The target is a DUF5615 family PIN-like protein from Bacteroidota, possibly a single domain of it. Its site spans helices and loops, mixing hydrophobic and charged side chains with exposed backbone.

Target sequence: MKLLLDQNISYRIIKLLHEFYPEMSQIGRLGMAQTDDAMVWQYARTHNYILVTFDAYFHERNLISGYPIKIIWLQCQDTSTNNVVRILKDNYAAIKSFYEDENHTCLEFYD

The binder is a 118-residue nanobody, numbered sequentially along the chain rather than by an antibody scheme.

Starting sequence: QVQLVETGGGLVQAGGSLRLSCATSGFTYSERVEGWYRQAPGKERELVASIITEEFINYADSVKGRFTISRDNAKNTISLEMNSLKPDDTAVYYCNIRSVIDIDNDNWGQGTQVTVSS

In silico complex, binder last:
């Protein structure tokens, strides 16, 4: 399963979680940091990425889209790299079930 | 070993055109980002144009409408067609190719000088 990290989530996480998510990528590393959000959206949908973000914006966009993407919305107080790594690692099974779920488009995590 | 060889740089008058070419070999990832960056003296390297997974093309605002990036899959070549060149386009231009999934696979060419005289 493929996770796409929002720009403000460190791409160092890709290597730290390679054992769990070997197909993880990041918006900034793709050179999409200055692109229109619509292009980010289309890229995630076309390539079957779950977008991982701190921002409610992508979830809110899903609500009005005819072609929603899957979102992991991190609603945590601690936005550090280590805490994001912990959340994604500890919840691997829930994320895998979410990836296969055709009925839900947003998975929320709190710290 | 991944190799990137840039060609096509040189001296041109303002309003002129150049075509840069980057021959690539040894890169095996199908999901990749390919692009041209530039660095003027005393400035940071900046994105000029990129092709993301053969699907999406991104341009810096300063070059939109003037520059065109393309890829020839048969020759493994990435090209940058530069039209309406300005003195501000003077820089060393670098070809880059990187893996979408392997952050350690990020490869740079040696660069080619583009000089635009007024």
């Amino acid at each position: 399963m493929k996770l796409l990290l929002d720009q403000n989530i460190s791409y160092r996480i890709i290597k730290l979680l390679h054992e769990f998510y070997p197909e993880m990528s990041q918006i900034g590393r793709l050179g999409m940091a200055q692109t229109d959000d619509a292009m980010v959206w289309q890229y995630a949908r076309t390539h079957n990425y779950i977008l991982v973000t701190f921002d409610a914006y992508f979830h809110e966009r899903n609500l009005i889209s005819g072609y929603p993407i899957k979102i992991i919305w991190l609603q945590c107080q601690d936005t550090s790299t280590n805490n994001v790594v912990r959340i994604l690692k500890d919840n691997y099974a829930a994320i895998k079930s979410f990836y296969e779920d055709e009925n839900h488009t947003c998975l929320e995590f709190y710290d | 070993q991944v190799q990137l060889v840039e060609t096509g740089g040189g001296l041109v008058q303002a309003g002129g055109s150049l075509r840069l070419s980057c021959a690539t070999s040894g890169f095996t990832y199908s999901e990749r980002v390919e692009g041209w960056y530039r660095q003027a003296p005393g400035k940071e390297r900046e994105l000029v144009a990129s092709i993301i997974t053969e699907e999406f093309i991104n341009y810096a605002d300063s070059v939109k409408g003037r520059f065109t990036i393309s890829r020839d899959n048969a020759k493994n070549t990435i090209s940058l067609e530069m039209n309406s060149l300005k003195p501000d386009d003077t820089a060393v231009y670098y070809c880059n190719i990187r893996s979408v999934i392997d952050i350690d696979n990020d490869n740079w060419g040696q660069g080619t000088q583009v000089t635009v005289s007024s």

In the starting model, the binder's CDR1 and CDR2 lie against target residues including Leu30, Met32, Met39 and Tyr43, while CDR3 runs past target Lys15, Glu23, Ser25 and Arg29. All structures and binding outcomes here are predicted, not measured. Each mutant is made from the running best, initially the starting design, and compared with it.

## Mutant 1

With p.Ile52Thr in CDR2 and p.Asp104Glu in CDR3, the modelled interface deteriorates sharply, and no reliable pose emerges. Binder Ile52 rests against target Leu30, Met32 and Tyr43, while binder Asp104 forms a salt bridge with target Lys15. Threonine may be too small and polar for that patch, or glutamate too long for the bridge, but the pairing leaves the cause open. Neither edit is kept.

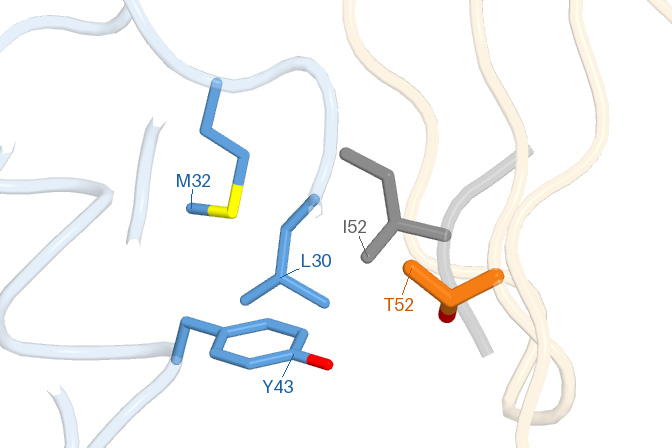
The p.Ile52Thr edit beside target Leu30, Met32 and Tyr43, with the old side chain in gray, the new one in orange and target residues in blue. These views use one predicted model apiece and draw its polar contacts as dashes; the description keeps to bonds found in a majority of the models.

## Mutant 2

The CDR3 edit p.Ile101Thr makes the modelled interaction stronger. Both side chains touch target Glu23, and a polar threonine plausibly suits that acidic neighbor better. Binder Ile103 also reaches target Tyr11, although it and binder Asn58 lose hydrogen bonds to target Arg29 and Gly31, respectively. This mutant becomes the running best.

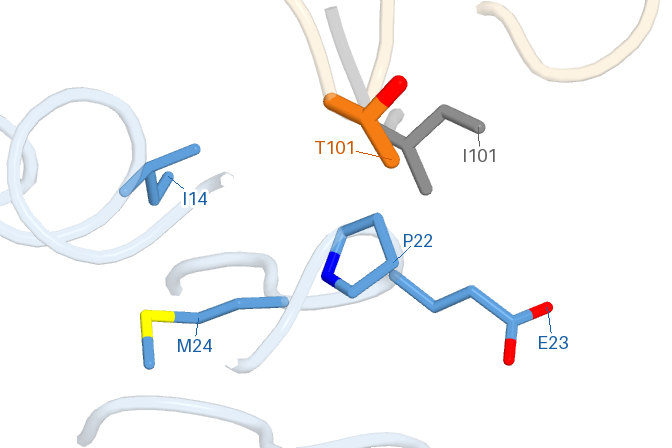
The p.Ile101Thr edit near target Pro22, Glu23 and Met24.

## Mutant 3

After p.Ile103Glu in CDR3, the modelled interaction is far weaker, with no dependable placement of the binder. The isoleucine nestles among target Tyr11, Ile14, Lys15 and Arg29. Despite the two basic residues, this pocket appears to favor a nonpolar occupant, perhaps because their long carbon chains help line it. The edit is discarded.

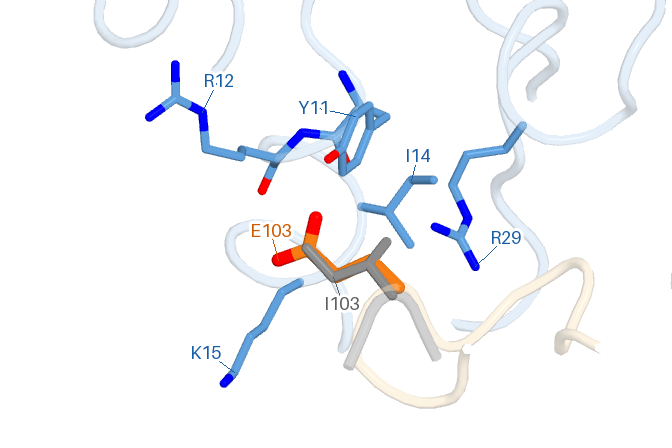
The p.Ile103Glu edit among target Tyr11, Ile14, Lys15 and Arg29.

## Mutant 4

Together, p.Val100Pro and p.Ile103Val in CDR3 improve the modelled interface. Proline gives up valine's contact with target Leu30 but keeps the backbone hydrogen bond to target Ser25, and binder Val103 retains all four of isoleucine's partners. New hydrogen bonds join binder Ser50 to the backbone of target Gly31, and the backbone of binder Asn105 to target Arg29. Proline may stiffen the loop favorably, though this comparison cannot apportion credit. Both edits enter the running best.

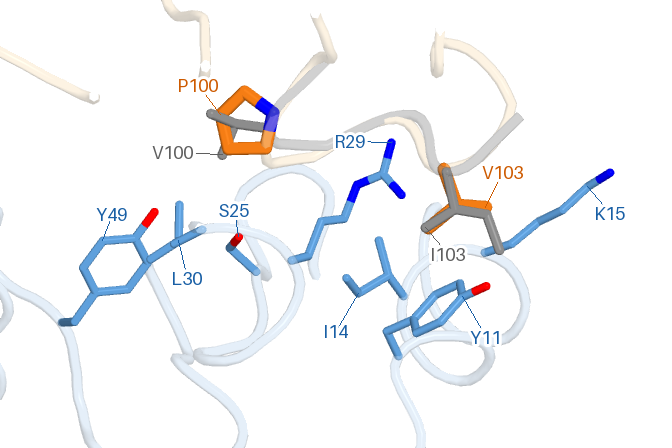
The p.Val100Pro and p.Ile103Val edits with target Tyr11, Ile14, Lys15, Ser25, Arg29 and Leu30.

## Mutant 5

The modelled interaction gets weaker with p.Pro100Leu. Leucine reaches target Leu30 but loses the backbone bond to target Ser25. Binder Glu55 gains a hydrogen bond to target His47, yet binder Ser50 loses its bond to target Gly31, and binder Asp102 and Asn105 lose theirs to target Arg29. Loop shape seems to matter more than added hydrophobic contact, and proline stays.

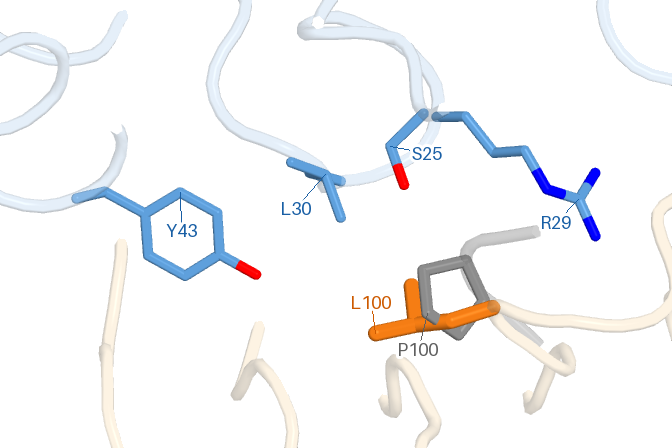
The p.Pro100Leu edit near target Ser25, Arg29 and Leu30.

## Mutant 6

Combining p.Thr53Gln in CDR2 with p.Pro100Gly leaves the modelled interaction much weaker. Glutamine hydrogen-bonds to target Tyr43, where threonine had no lasting contact, and glycine preserves the bond to target Ser25. The bond to target Gly31 passes from binder Ser50 to Asn58. These contacts do not explain the decline; glycine's flexibility might, but its effect is not isolated. Both edits are dropped.

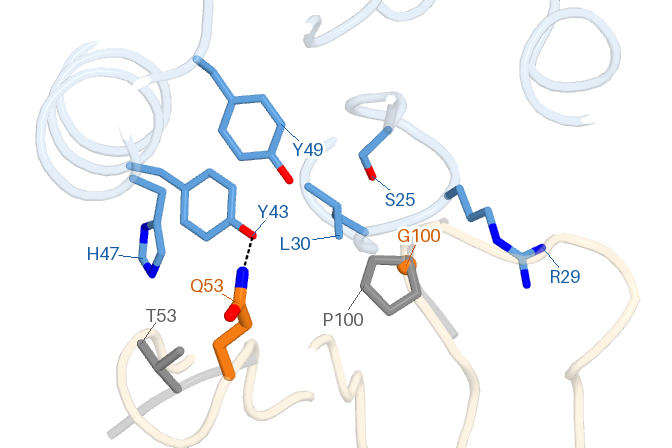
The p.Thr53Gln and p.Pro100Gly edits near target Ser25, Leu30, Tyr43 and His47.

## Mutant 7

With p.Arg98Tyr in CDR3, the modelled interface deteriorates. Tyrosine still lies against target Arg29 and bonds to its backbone, while removing a close pairing of positive charges. Binder Thr53 and Glu55 gain bonds to target Tyr43 and His47, but binder Leu47 and Ser50 lose hold of target Gly31, and binder Asn105 of target Arg29. The rigid ring may disturb the surrounding fit, so arginine is retained.

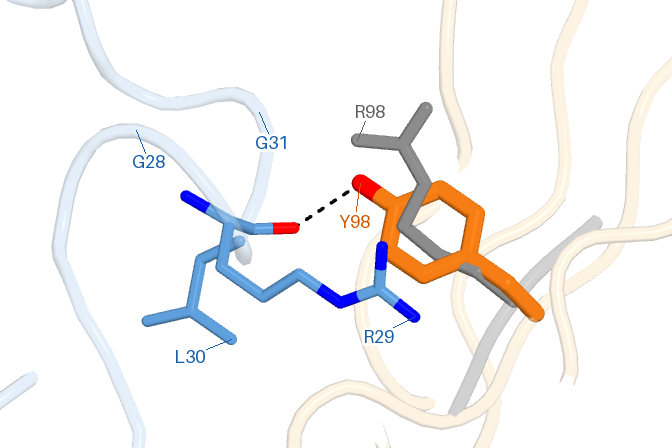
The p.Arg98Tyr edit beside target Arg29, Leu30 and Gly31.

## Mutant 8

The edit p.Val103Gln weakens the modelled interaction. Glutamine keeps valine's contacts with target Tyr11, Ile14 and Lys15, trades target Arg29 for Arg12, and hydrogen-bonds to the Lys15 backbone. That bond apparently cannot offset placing a polar group in the pocket. Valine remains.

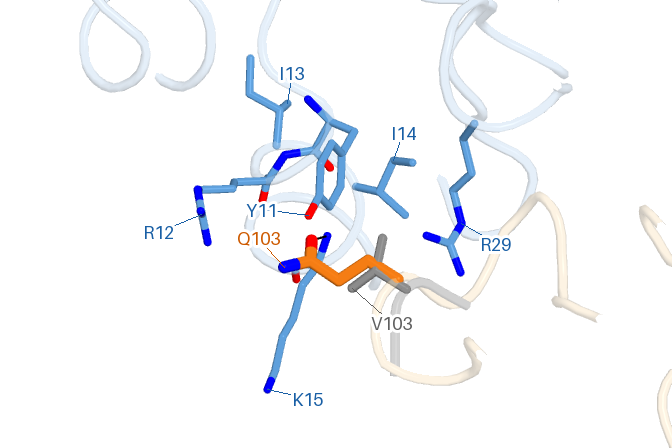
The p.Val103Gln edit among target Tyr11, Arg12, Ile14, Lys15 and Arg29.

## Mutant 9

With p.Arg32Pro in CDR1, the modelled interface improves. Neither side chain makes persistent contact with the target, so the effect is probably indirect. Neighboring binder Glu31 gains a hydrogen bond to target His47, suggesting that proline helps position the loop, while binder Ile52 loses touch with target Met32. The edit joins the running best.

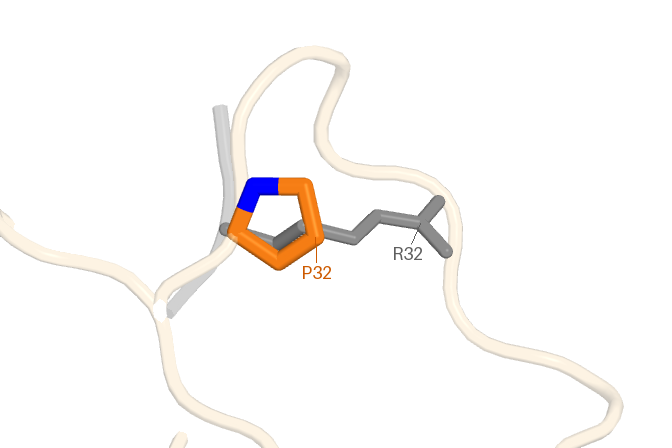
The p.Arg32Pro edit, with no target residue close enough to be drawn.

## Mutant 10

Introducing p.Asp104Gln in CDR3 makes the modelled interaction weaker. The neutral glutamine still touches target Lys15 but cannot form aspartate's salt bridge, and binder Asn105 loses its backbone bond to target Arg29. The charge pair likely helps anchor this end of the loop, and aspartate is kept.

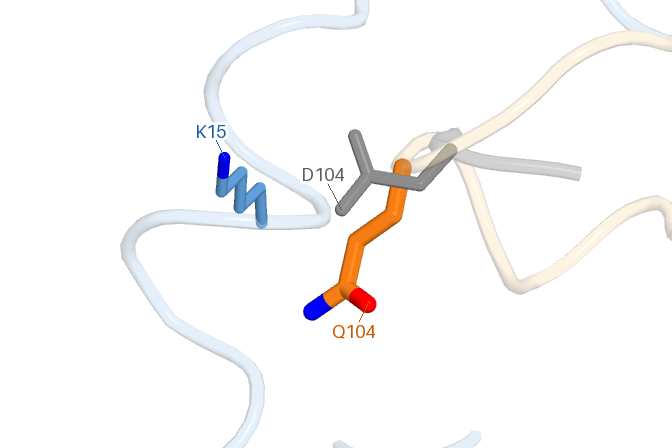
The p.Asp104Gln edit beside target Lys15.

## Mutant 11

The reversion p.Pro100Val causes a large deterioration in the modelled interface. Valine keeps the bond to target Ser25 and regains contact with target Leu30, but binder Phe56 leaves target Met39 and binder Asn105 no longer bonds to target Arg29. This single edit shows that proline matters in the running best, probably by constraining the backbone, and it stays.

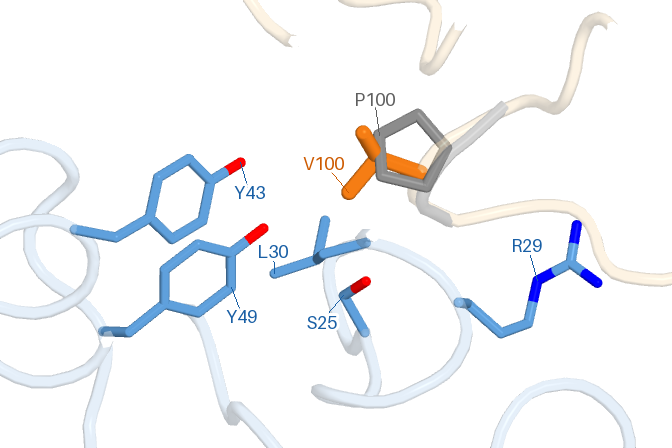
The p.Pro100Val edit near target Ser25, Arg29 and Leu30.

## Mutant 12

The modelled interaction becomes far weaker with p.Val33Phe in CDR1 and p.Arg98Trp in CDR3. The pose shifts: binder position 33 moves from target Leu30 to Met32, Thr35, Met39 and Tyr43, and binder position 98 from target Arg29 to Leu30 and Gly31. Binder Tyr37 replaces Ser50 in bonding to target Gly31. One or both rings may be too bulky for the earlier fit, and neither is adopted.

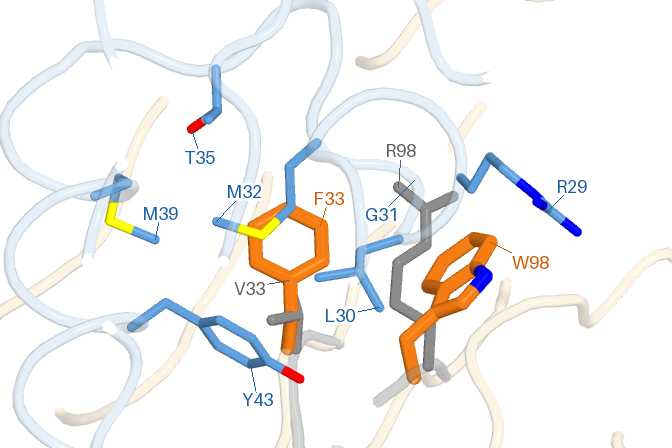
The p.Val33Phe and p.Arg98Trp edits near target Arg29, Leu30, Met32 and Tyr43, with the old binder laid onto the new pose.

## Mutant 13

Pairing p.Phe56Leu in CDR2 with p.Val103Phe severely degrades the modelled interface, leaving no credible pose. Binder Phe56 spans target Met32, Met39, Gln42, Tyr43 and His47, a surface that leucine may cover poorly. Phenylalanine may also overfill valine's pocket beside target Ile14. Either edit could be responsible, and both are set aside.

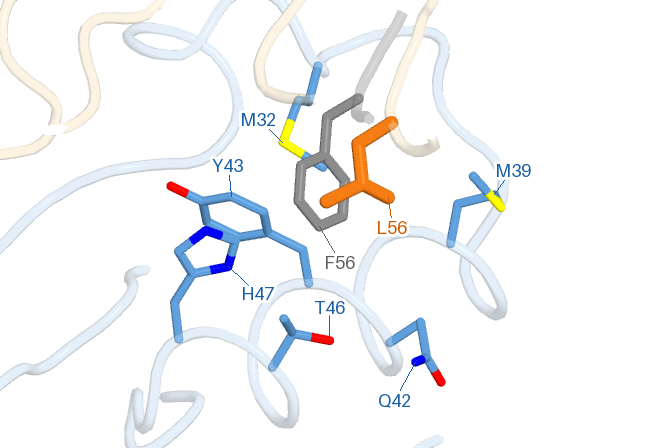
The p.Phe56Leu edit facing target Met32, Met39, Gln42, Tyr43 and His47.

## Mutant 14

With p.Phe56Met and the CDR3 edit p.Ser99Gln, the modelled interaction is much weaker. Methionine retains only target Met39 and Tyr43 from the ring's partners. Glutamine merely grazes target Arg29, to which serine made a backbone hydrogen bond, and binder Glu31 loses its bond to target His47. Both edited positions lose contacts, so either may contribute. The running best is unchanged.

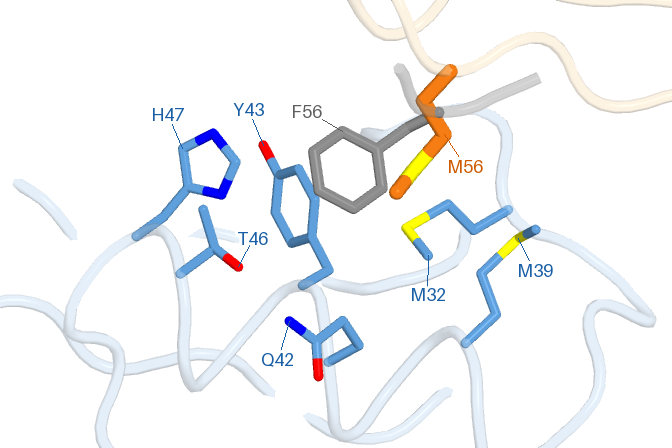
The p.Phe56Met edit facing target Met32, Met39, Gln42, Tyr43 and His47.

## Mutant 15

Under p.Pro100Tyr, the modelled interface deteriorates drastically, and the binder finds no convincing pose. Tyrosine gives up proline's backbone constraint and may also crowd the spot where the loop bonds to target Ser25. The edit is discarded.

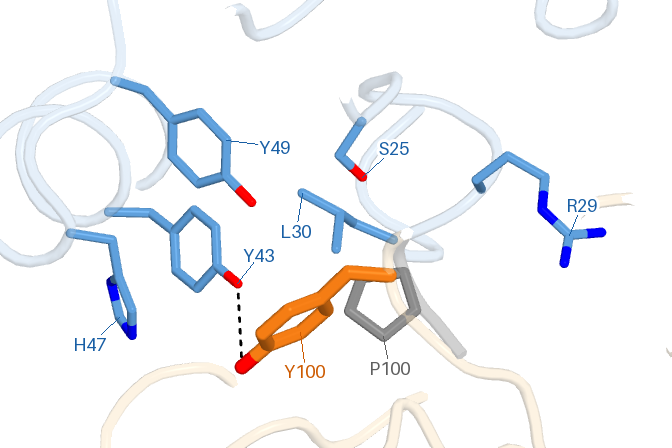
The p.Pro100Tyr edit near target Ser25, Arg29, Leu30 and Tyr43.

## Mutant 16

Repeating p.Pro100Leu, now with Pro32 in the binder, makes the modelled interaction far weaker. Leucine touches target Leu30 and this time keeps the bond to target Ser25. However, binder Asp102 and Asn105 again lose their bonds to target Arg29, and binder Phe56 leaves target Met39. This too suggests that proline organizes the loop, and it is retained.

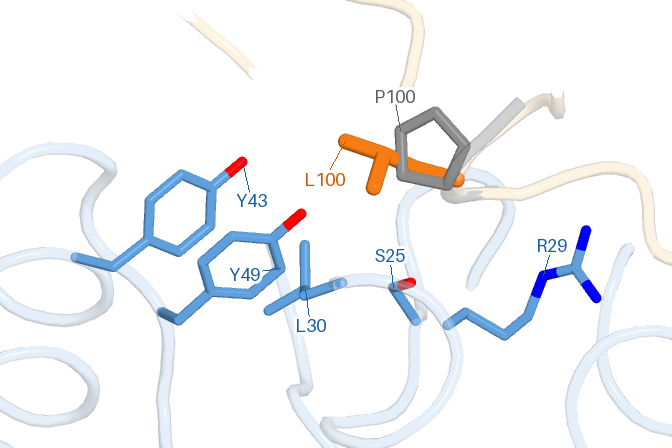
The p.Pro100Leu edit beside target Ser25, Arg29, Leu30 and Tyr43.

## Mutant 17

With p.Val103Asp, the modelled interface deteriorates greatly. Aspartate touches target Tyr11 and Lys15 but loses valine's contacts with target Ile14 and Arg29, while binder Ser99 and Asn105 lose their backbone bonds to that arginine. As with glutamate, the pocket seems to tolerate an acid poorly. Valine stays.

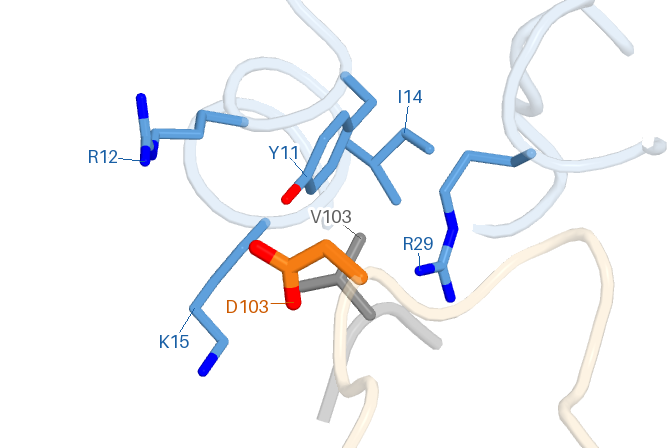
The p.Val103Asp edit among target Tyr11, Ile14, Lys15 and Arg29.

## The best design and what the target favors

The best design is mutant 9, carrying p.Arg32Pro, p.Val100Pro, p.Ile101Thr and p.Ile103Val. Its modelled interaction is far stronger than that of the starting design, although the interface is predicted with only moderate confidence.

Final sequence: QVQLVETGGGLVQAGGSLRLSCATSGFTYSEPVEGWYRQAPGKERELVASIITEEFINYADSVKGRFTISRDNAKNTISLEMNSLKPDDTAVYYCNIRSPTDVDNDNWGQGTQVTVSS

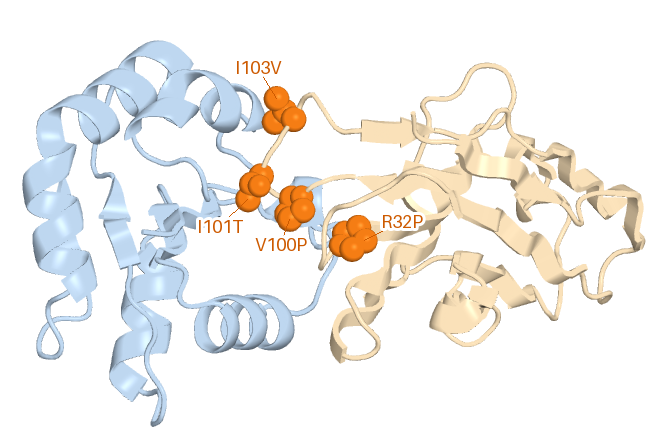
The whole final complex, with the target in pale blue, the binder in pale orange and side chains that differ from the start as orange spheres.

The predictions favor a CDR3 shaped around target Arg29, which takes backbone hydrogen bonds from binder Ser99, Asp102 and Asn105 and a salt bridge from binder Asp106. Proline is preferred at binder position 100, threonine over isoleucine at 101, and arginine over tyrosine at 98 despite its charge. Binder position 103 suits a compact nonpolar side chain against target Tyr11 and Ile14, and position 104 an aspartate facing target Lys15.

Across the site, binder Val33, Ile52 and Phe56 cover the patch around target Leu30, Met39 and Tyr43, and proline at binder position 32 seems to help Glu31 reach target His47. The case for hydrophobic side chains of these sizes at 33, 52 and 56 is tentative, since each was changed only alongside another edit.

The predictions argue against polar or acidic residues at binder position 103, removing the charge at 104, aromatic rings at 98, and trading the proline at 100 for extra hydrophobic contact.